Designing a nanobody against a Rhodococcus flavin reductase family protein

The target is a flavin reductase family protein from Rhodococcus, possibly a single domain of it: MAAWATGCAVITAEHAGEKVAMVCNSFNAVSLDPLLVSWCAARTSSSIEAWSEVTSWAVHILAEDQQALVEKFSRKGADKFADIDTFTGTNGAPLLDGCSVVLECDTWRRYDGGDHIILVGEVNTLTVNSRKSLVQADGQFLSR

The starting binder is a nanobody, numbered sequentially rather than by an antibody scheme: EVQLVESGGGLVQAGGSLRLSCVASGIPVRMMFLAWYRQPPGNERDWVATILSKFIVYADSVKGRFTVSRDNAKNTLYLQMNSLEPEDTATYYCWDGFRNIWGQGTLVTVSS

Here is the predicted structure of the unmutated complex.
């Protein structure tokens, strides 16, 4: 089972007709009733306008064999979705295939986090696959 | 200290039913991210079902046959297993996903 404790996730959304994505290592649970999760978007992100405005987005806990997606979504200025198939989620967010856990979220609140925006979302759809999660520790990825 | 203790395993004929219990101590089950896993003899642990907040999700192999529920008064997570098949033979484990804590497991054997 994918362990929530990794804190590392890929966030996706659609904004102004374009797909956006961000790797974050600040993913966290906030509440269980309702189910709320949070993550932080750096104000230096090239997609900060999207993160400031989106009402729907998705969180992906990657599978152990998806390390390459972390590199792809971490690159500056690149077309992050080149050669990546996506699916449209129930909330309209672009979804990545083959992930360990997918959470489809609607924006609950945004908070000022200094050099970040803190996004909180209510989880409306939870998908779990029988895939071991990609785990990041001390800047290295583990397959445990 | 949080502990999970499974019970309810045993021998059952194919087509039968069995209810497993996972009693939690230390934290209310409504506050937990809980899952059922199973380990067939000689194989790795496989995910069976997850309960998190209002969401309950099942592995394809058990959908329609297995049901997860919580009893907050008894601080217990249940796995109701119906229409059991020999392929369901395994040691079943309860898991707390926030704390990465496992119970000791309970053996289910399904005979032909």
């Amino acid at each position: 089972m994918a362990a929530w404790a990794t804190g590392c996730a890929v966030i996706t959304a659609e904004h102004a007709g374009e797909k956006v994505a961000m790797v974050c290592n600040s993913f966290n649970a906030v509440s269980l009733d309702p189910l709320l999760v949070s993550w932080c978007a750096a104000r230096t992100s090239s997609s900060i306008e999207a993160w400031s405005e989106v009402t729907s987005w998705a969180v992906h806990i990657l599978a152990e064999d998806q390390q390459a997606l972390v590199e792809k979504f971490s690159r500056k200025g690149a077309d992050k979705f080149a050669d990546i198939d996506t699916f449209t989620g129930t909330n309209g967010a672009p979804l990545l295939d083959g992930c360990s856990v997918v959470l489809e979220c609607d924006t609950w609140r945004r908070y000022d986090g200094g050099d970040h925006i803190i996004l909180v979302g209510e989880v409306n759809t939870l998908t779990v696959n029988s895939r071991k999660s990609l785990v990041q520790a001390d800047g290295q990825f583990l397959s445990r | 200290e949080v502990q999970l203790v499974e019970s309810g395993g045993g021998l059952v004929q194919a087509g039968g039913s069995l209810r497993l219990s996972c009693v939690a101590s230390g934290i209310p089950v409504r506050m937990m991210f809980l899952a059922w896993y199973r380990q067939p003899p000689g194989n790795e642990r496989d995910w069976v079902a997850t309960i998190l907040s209002k969401f309950i999700v099942y592995a394809d192999s058990v959908k329609g046959r297995f049901t997860v529920s919580r009893d907050n008064a008894k601080n217990t997570l249940y796995l109701q297993m119906n229409s059991l098949e020999p392929e369901d033979t395994a040691t079943y484990y309860c898991w707390d996903g926030f704390r990465n804590i496992w119970g000791q497991g309970t053996l289910v054997t399904v005979s032909s």

All structures and binding outcomes here are computer predictions, judged by a model's score for the interface rather than by measurement.

Problem: The first trial makes Leu52→Trp + Phe98→Trp + Asn100→Thr in the binder. Leu52, in CDR2, rests against target Trp4, Leu35 and Leu126. In CDR3, Phe98 meets target Trp4, Ala29 and Leu32, while Asn100 has no steady partner. How does this compare with the start?

Solution: It is superior by the score and becomes the baseline, the best design so far. Trp52 covers target Leu35, Val37, Leu103 and Val123. Trp98 lies against target Trp4, Phe27, Asn28 and Ala29, with a backbone hydrogen bond to Ala5, and Thr100 reaches target Arg144. Broader nonpolar coverage may help, but no single change can take the credit.

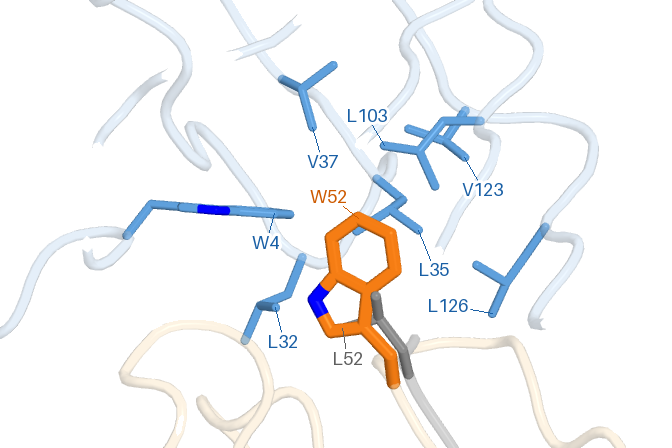
Leu52→Trp, with the old side chain gray, the new one orange and target residues, including Leu35, Val37 and Leu103, blue. Only one of the repeated predictions is pictured each time, with dashes for its possible hydrogen bonds; the discussion ignores those that don't recur across predictions.

Problem: Binder Thr100 touches only target Arg144. What does Thr100→Leu do?

Solution: The score rates it superior, and it is carried forward. Leu100 keeps Arg144 and adds target Ala5 and Thr6, while binder Trp98 picks up target Ala3. The longer, nonpolar side chain probably fills space that threonine leaves open.

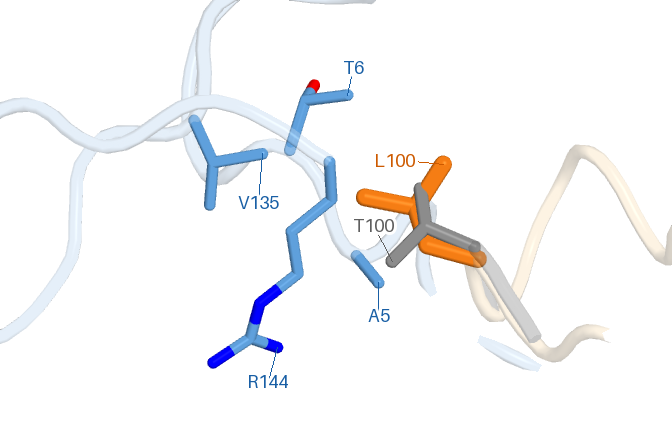
Thr100→Leu beside target Ala5, Thr6, Val135 and Arg144.

Problem: Gly97, in the binder's CDR3, only grazes target Trp4. How does Gly97→Tyr fare?

Solution: This design is superior by the score and is the new baseline. Tyr97 settles on target Val101. In the binder's framework, Tyr37 gains a hydrogen bond to the backbone of target Arg131, and Arg45 meets target Lys132. The ring may seat the nanobody so that its framework engages. That seems to outweigh some lost contacts with target Trp4 and Val123, and binder Glu44 nearing the like-charged target Glu64.

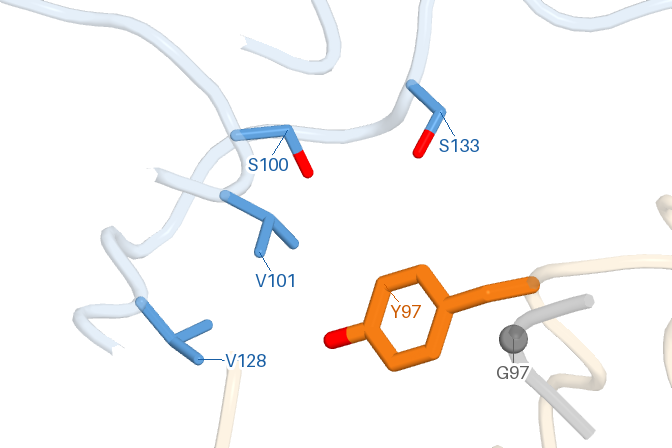
Gly97→Tyr with target Ser100, Val101, Val128 and Ser133.

Problem: Binder Ser53, in CDR2, hydrogen-bonds to the backbone of target Leu32 and touches Leu35. Tyr97 sits on target Val101, and Leu100 lies along target Ala5, Thr6, Gly7 and Val135, with a backbone hydrogen bond to Arg144. What comes of Ser53→Phe + Tyr97→Phe + Leu100→Phe?

Solution: The result is far inferior by the score, so the baseline stays. Phe97 and Phe100 keep their predecessors' partners. Phe53 touches target Leu32, Asp33 and Leu35 but lacks serine's hydrogen bond, and the framework contacts with target Arg131 and Lys132 disappear. Losing either hydroxyl could matter, though this trial cannot separate the causes.

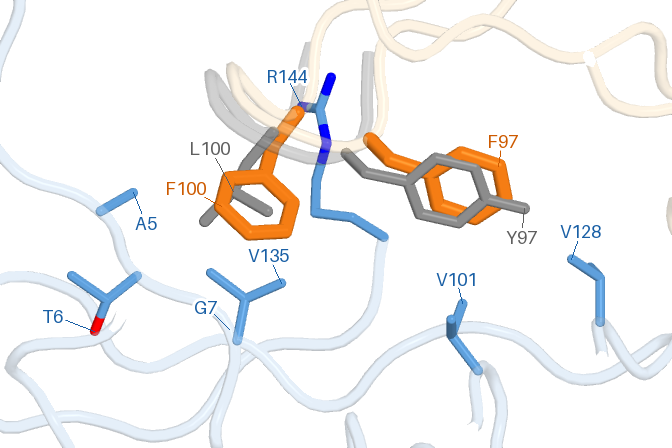
Leu100→Phe and Tyr97→Phe among target Ala5, Thr6, Gly7, Val101 and Arg144.

Problem: Binder Trp98 now lies against target Phe27, Asn28 and Ala29. What happens with Trp98→Phe, which restores the starting residue?

Solution: Phenylalanine proves superior by the score and is kept. It touches the same target residues, so the contacts do not explain the gain. The smaller ring may simply fit more easily.

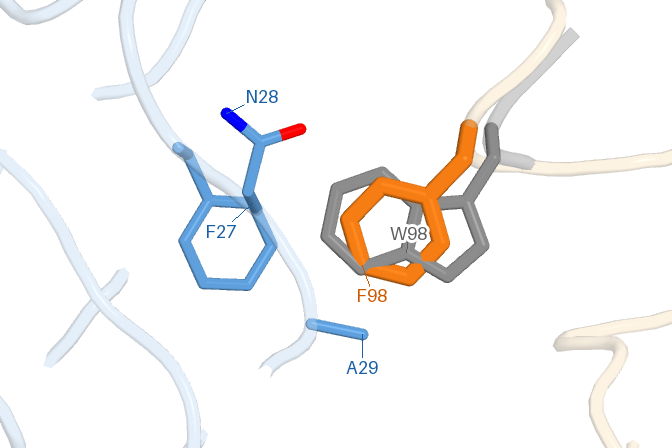
Trp98→Phe next to target Phe27, Asn28 and Ala29.

Problem: Binder Phe33, in CDR1, contacts target Val101 and Leu126. Tyr97 shares Val101, and Phe98 covers target Phe27 to Ala29. How does Phe33→Leu + Tyr97→Val + Phe98→Pro compare?

Solution: By the score it is far inferior, and it is dropped. The binder shifts, and its framework loses its links to target Ser130, Arg131 and Lys132. Leu33 only brushes target Trp4, Val97 still reaches Val101, and Pro98 moves to Trp4, with a backbone hydrogen bond to target Ala5. Removing these aromatic rings together probably leaves too little surface to hold the original placement.

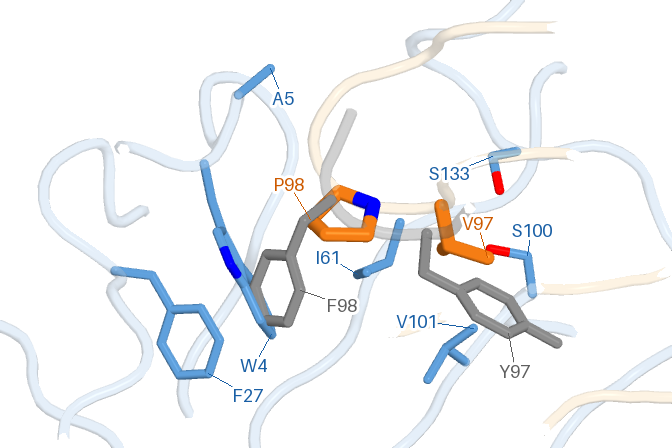
Phe98→Pro and Tyr97→Val near target Trp4, Ala5, Phe27 and Val101.

Problem: Binder Trp52 covers target Leu35, Val37, Leu103 and Leu126. Tyr97 rests on target Val101, and Leu100 on target Ala5 to Gly7. What follows from Trp52→Leu + Tyr97→Ile + Leu100→Asn?

Solution: The variant is far inferior by the score and is set aside. The model cannot place it with confidence, so no new contacts can be described. Weakening several packing sites at once is a plausible cause.

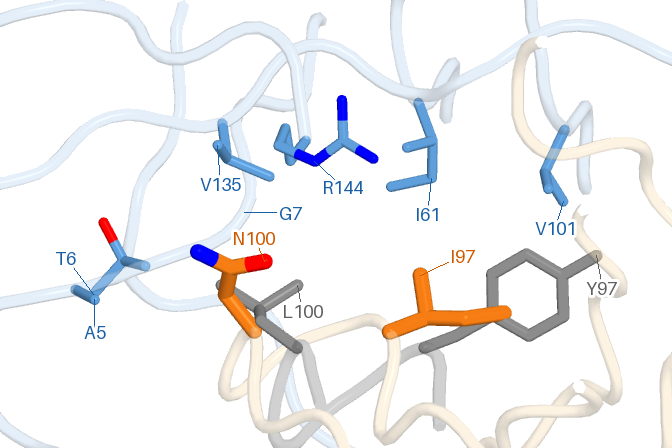
Leu100→Asn and Tyr97→Ile with target Ala5, Thr6, Gly7, Val101 and Arg144.

Problem: Binder Arg30, in CDR1, skims target Leu32. Phe55, in CDR2, spreads over target Leu35 and the strand from Val123 to Leu126, and Tyr97 meets target Val101. What is the effect of Arg30→His + Phe55→Gly + Tyr97→Ala?

Solution: The score marks it far inferior, and the baseline holds. The binder moves, with His30 still skimming Leu32, Gly55 finding no lasting partner and Ala97 making a backbone hydrogen bond to target Trp4. Binder Tyr37 loses its bond to target Arg131. The missing rings at 55 and 97 are likelier causes than the peripheral histidine, though none is isolated here.

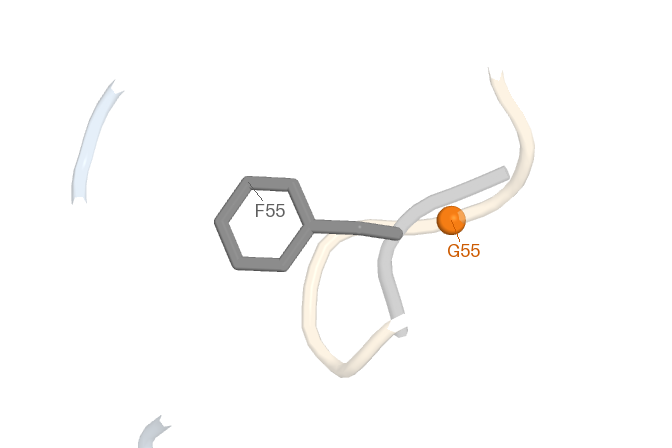
Phe55→Gly, with the old binder laid onto the new pose and no target residue near enough to draw.

Problem: With binder Tyr97 resting on target Val101, what does Tyr97→Leu do alone?

Solution: Leucine is far inferior by the score, so tyrosine remains. Leu97 touches target Ile61 instead, binder Phe33 leaves Val101, and the framework contacts with target Arg131 and Lys132 vanish. Hydrophobicity alone seems insufficient here, and tyrosine's shape or hydroxyl may be what supports the wider interface.

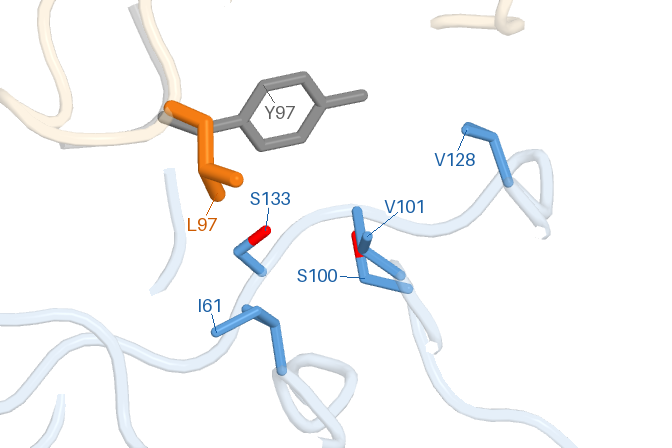
Tyr97→Leu among target Ile61, Ser100, Val101, Val128 and Ser133.

Problem: Binder Phe98 presses on target Phe27, Asn28 and Ala29. How does Phe98→Tyr, which adds a hydroxyl, compare?

Solution: It comes out inferior by the score and is not kept. Tyr98 hydrogen-bonds to Asn28 but gives up the packing, while binder Ser53 gains contact with target Leu32. Since tryptophan also trails phenylalanine, this site appears to prefer a compact, wholly nonpolar ring.

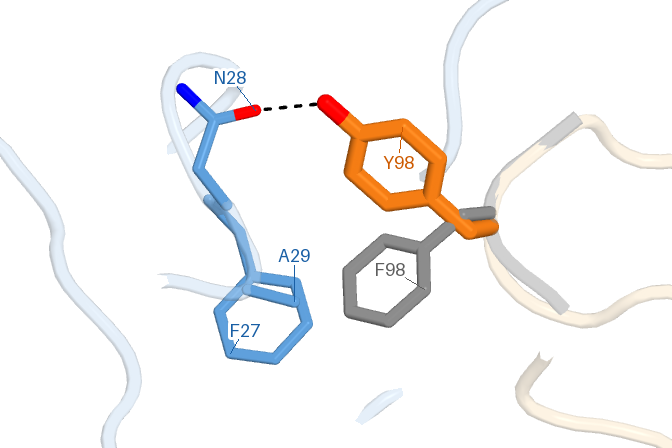
Phe98→Tyr facing target Phe27, Asn28 and Ala29.

Problem: Binder Leu100 lines target Ala5, Thr6 and Gly7 and makes a backbone hydrogen bond to Arg144. What does Leu100→Asn do by itself?

Solution: Asparagine is inferior by the score, and leucine stays. Asn100 touches only target Val135. Binder Glu44 gains a salt bridge to target Lys132 and Phe98 gains contacts with target Trp4 and Ala5, but binder Arg45 and Trp102 leave Lys132, and Trp47 loses its bond to target Ser130. As with threonine, a polar side chain probably fills this site less well.

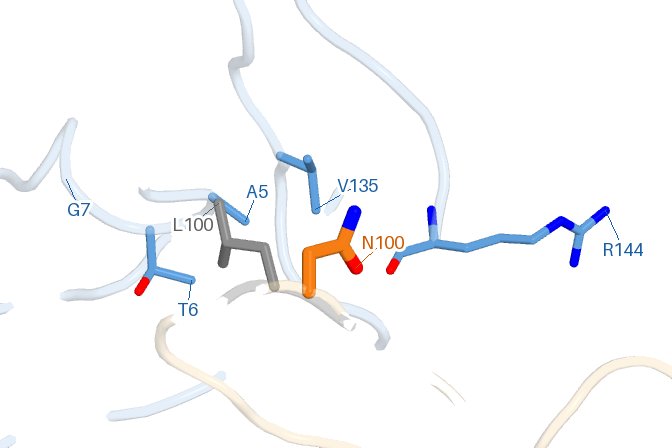
Leu100→Asn beside target Ala5, Thr6, Gly7, Val135 and Arg144.

Problem: Tyr97→Gly takes away the binder side chain that meets target Val101. How does the current baseline respond?

Solution: The design is far inferior by the score and is discarded. Gly97 hardly reaches target Trp4. Earlier contacts with target Trp4 and Val123 return, while those of the framework with Arg131 and Lys132 go. This largely reverses the effect of adding tyrosine, supporting the idea that it sets how the binder sits.

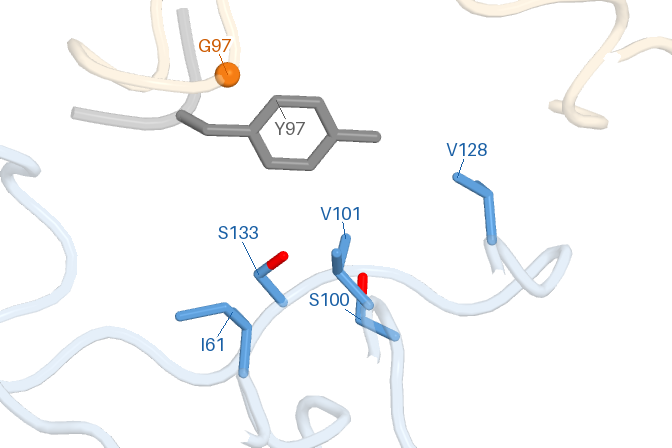
Tyr97→Gly with target Ile61, Ser100, Val101, Val128 and Ser133.

Problem: Binder Met31, in CDR1, leans on target Leu32. What does Met31→Arg bring?

Solution: The score is about level, and the baseline is unchanged. Arg31 also leans on Leu32, perhaps using its hydrocarbon stem while its charge stays in water.

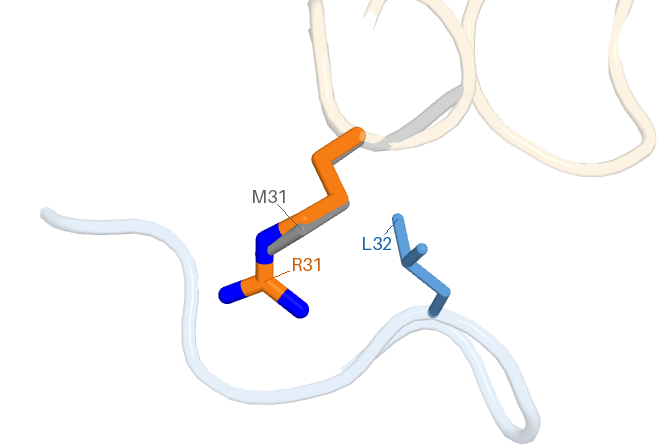
Met31→Arg beside target Leu32.

Problem: Binder Thr50, in CDR2, contacts target Val128. Ser53 bonds to the backbone of target Leu32, and Leu100 meets target Ala5 to Gly7 and Arg144. How does Thr50→Val + Ser53→Gly + Leu100→Trp fare?

Solution: Far inferior by the score, it does not replace the baseline. Val50 keeps Val128, but Gly53 loses the hydrogen bond and scarcely touches Leu32. Trp100 retains Ala5 to Gly7 and reaches target Val135, without the bond to Arg144. Target Ser130 trades a hydrogen bond with binder Trp47 for one with Asp46. The missing serine or the bulky tryptophan could be responsible.

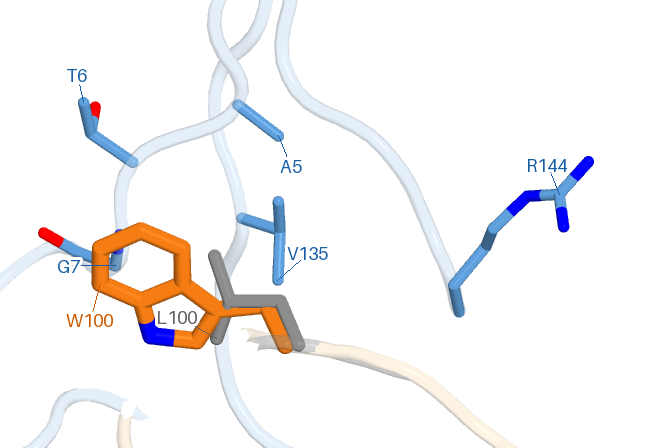
Leu100→Trp against target Ala5, Thr6, Gly7, Val135 and Arg144.

Problem: Binder Met31 has target Leu32 as its only partner. What does Met31→Leu do?

Solution: The two designs are roughly tied by the score, so methionine stays. Leu31 makes the same contact, and together with the arginine result this suggests a tolerant position.

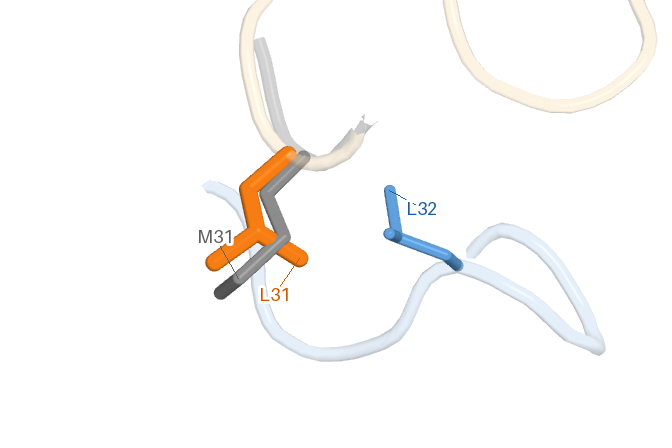
Met31→Leu next to target Leu32.

The best design overall carries Leu52→Trp + Gly97→Tyr + Asn100→Leu. It is far superior to the start by the score, and its interface is predicted with confidence. Its sequence is: EVQLVESGGGLVQAGGSLRLSCVASGIPVRMMFLAWYRQPPGNERDWVATIWSKFIVYADSVKGRFTVSRDNAKNTLYLQMNSLEPEDTATYYCWDYFRLIWGQGTLVTVSS

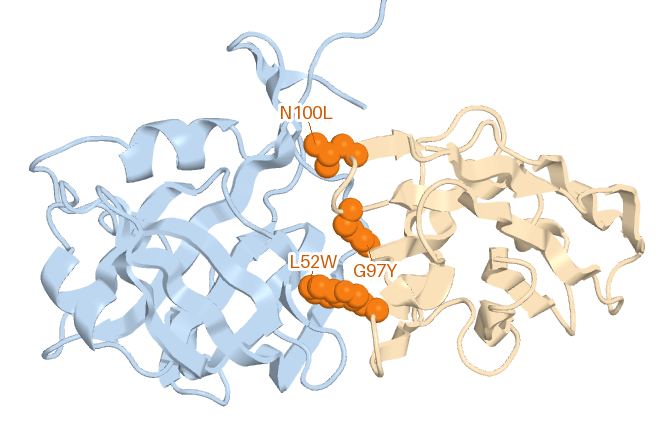
The whole final complex, with the target pale blue, the binder pale orange and the side chains that differ from the start as orange spheres.

For this target, the predictions favor broad nonpolar packing centered on CDR3 and CDR2. The clearest preferences in the binder are tyrosine at 97 against target Val101, phenylalanine at 98 against target Phe27 to Ala29, and leucine at 100 along target Ala5 to Gly7. Tyr97 also goes with framework contacts from binder Tyr37 and Arg45 to target Arg131 and Lys132.

In CDR2, the favored design lays Trp52 and Phe55 over the hydrophobic surface around target Leu35 and Leu126, while Ser53 bonds to the backbone of target Leu32. In CDR1, Phe33 meets target Val101 and Leu126. These positions are changed only in combination, so their individual importance is less certain. Binder position 31 accepts methionine, arginine or leucine about equally.

The predictions argue against glycine or leucine at binder position 97, tyrosine or tryptophan at 98, small polar residues at 100, and stripping several aromatic rings at once. A new hydrogen bond or salt bridge does not appear to repay lost packing on this surface.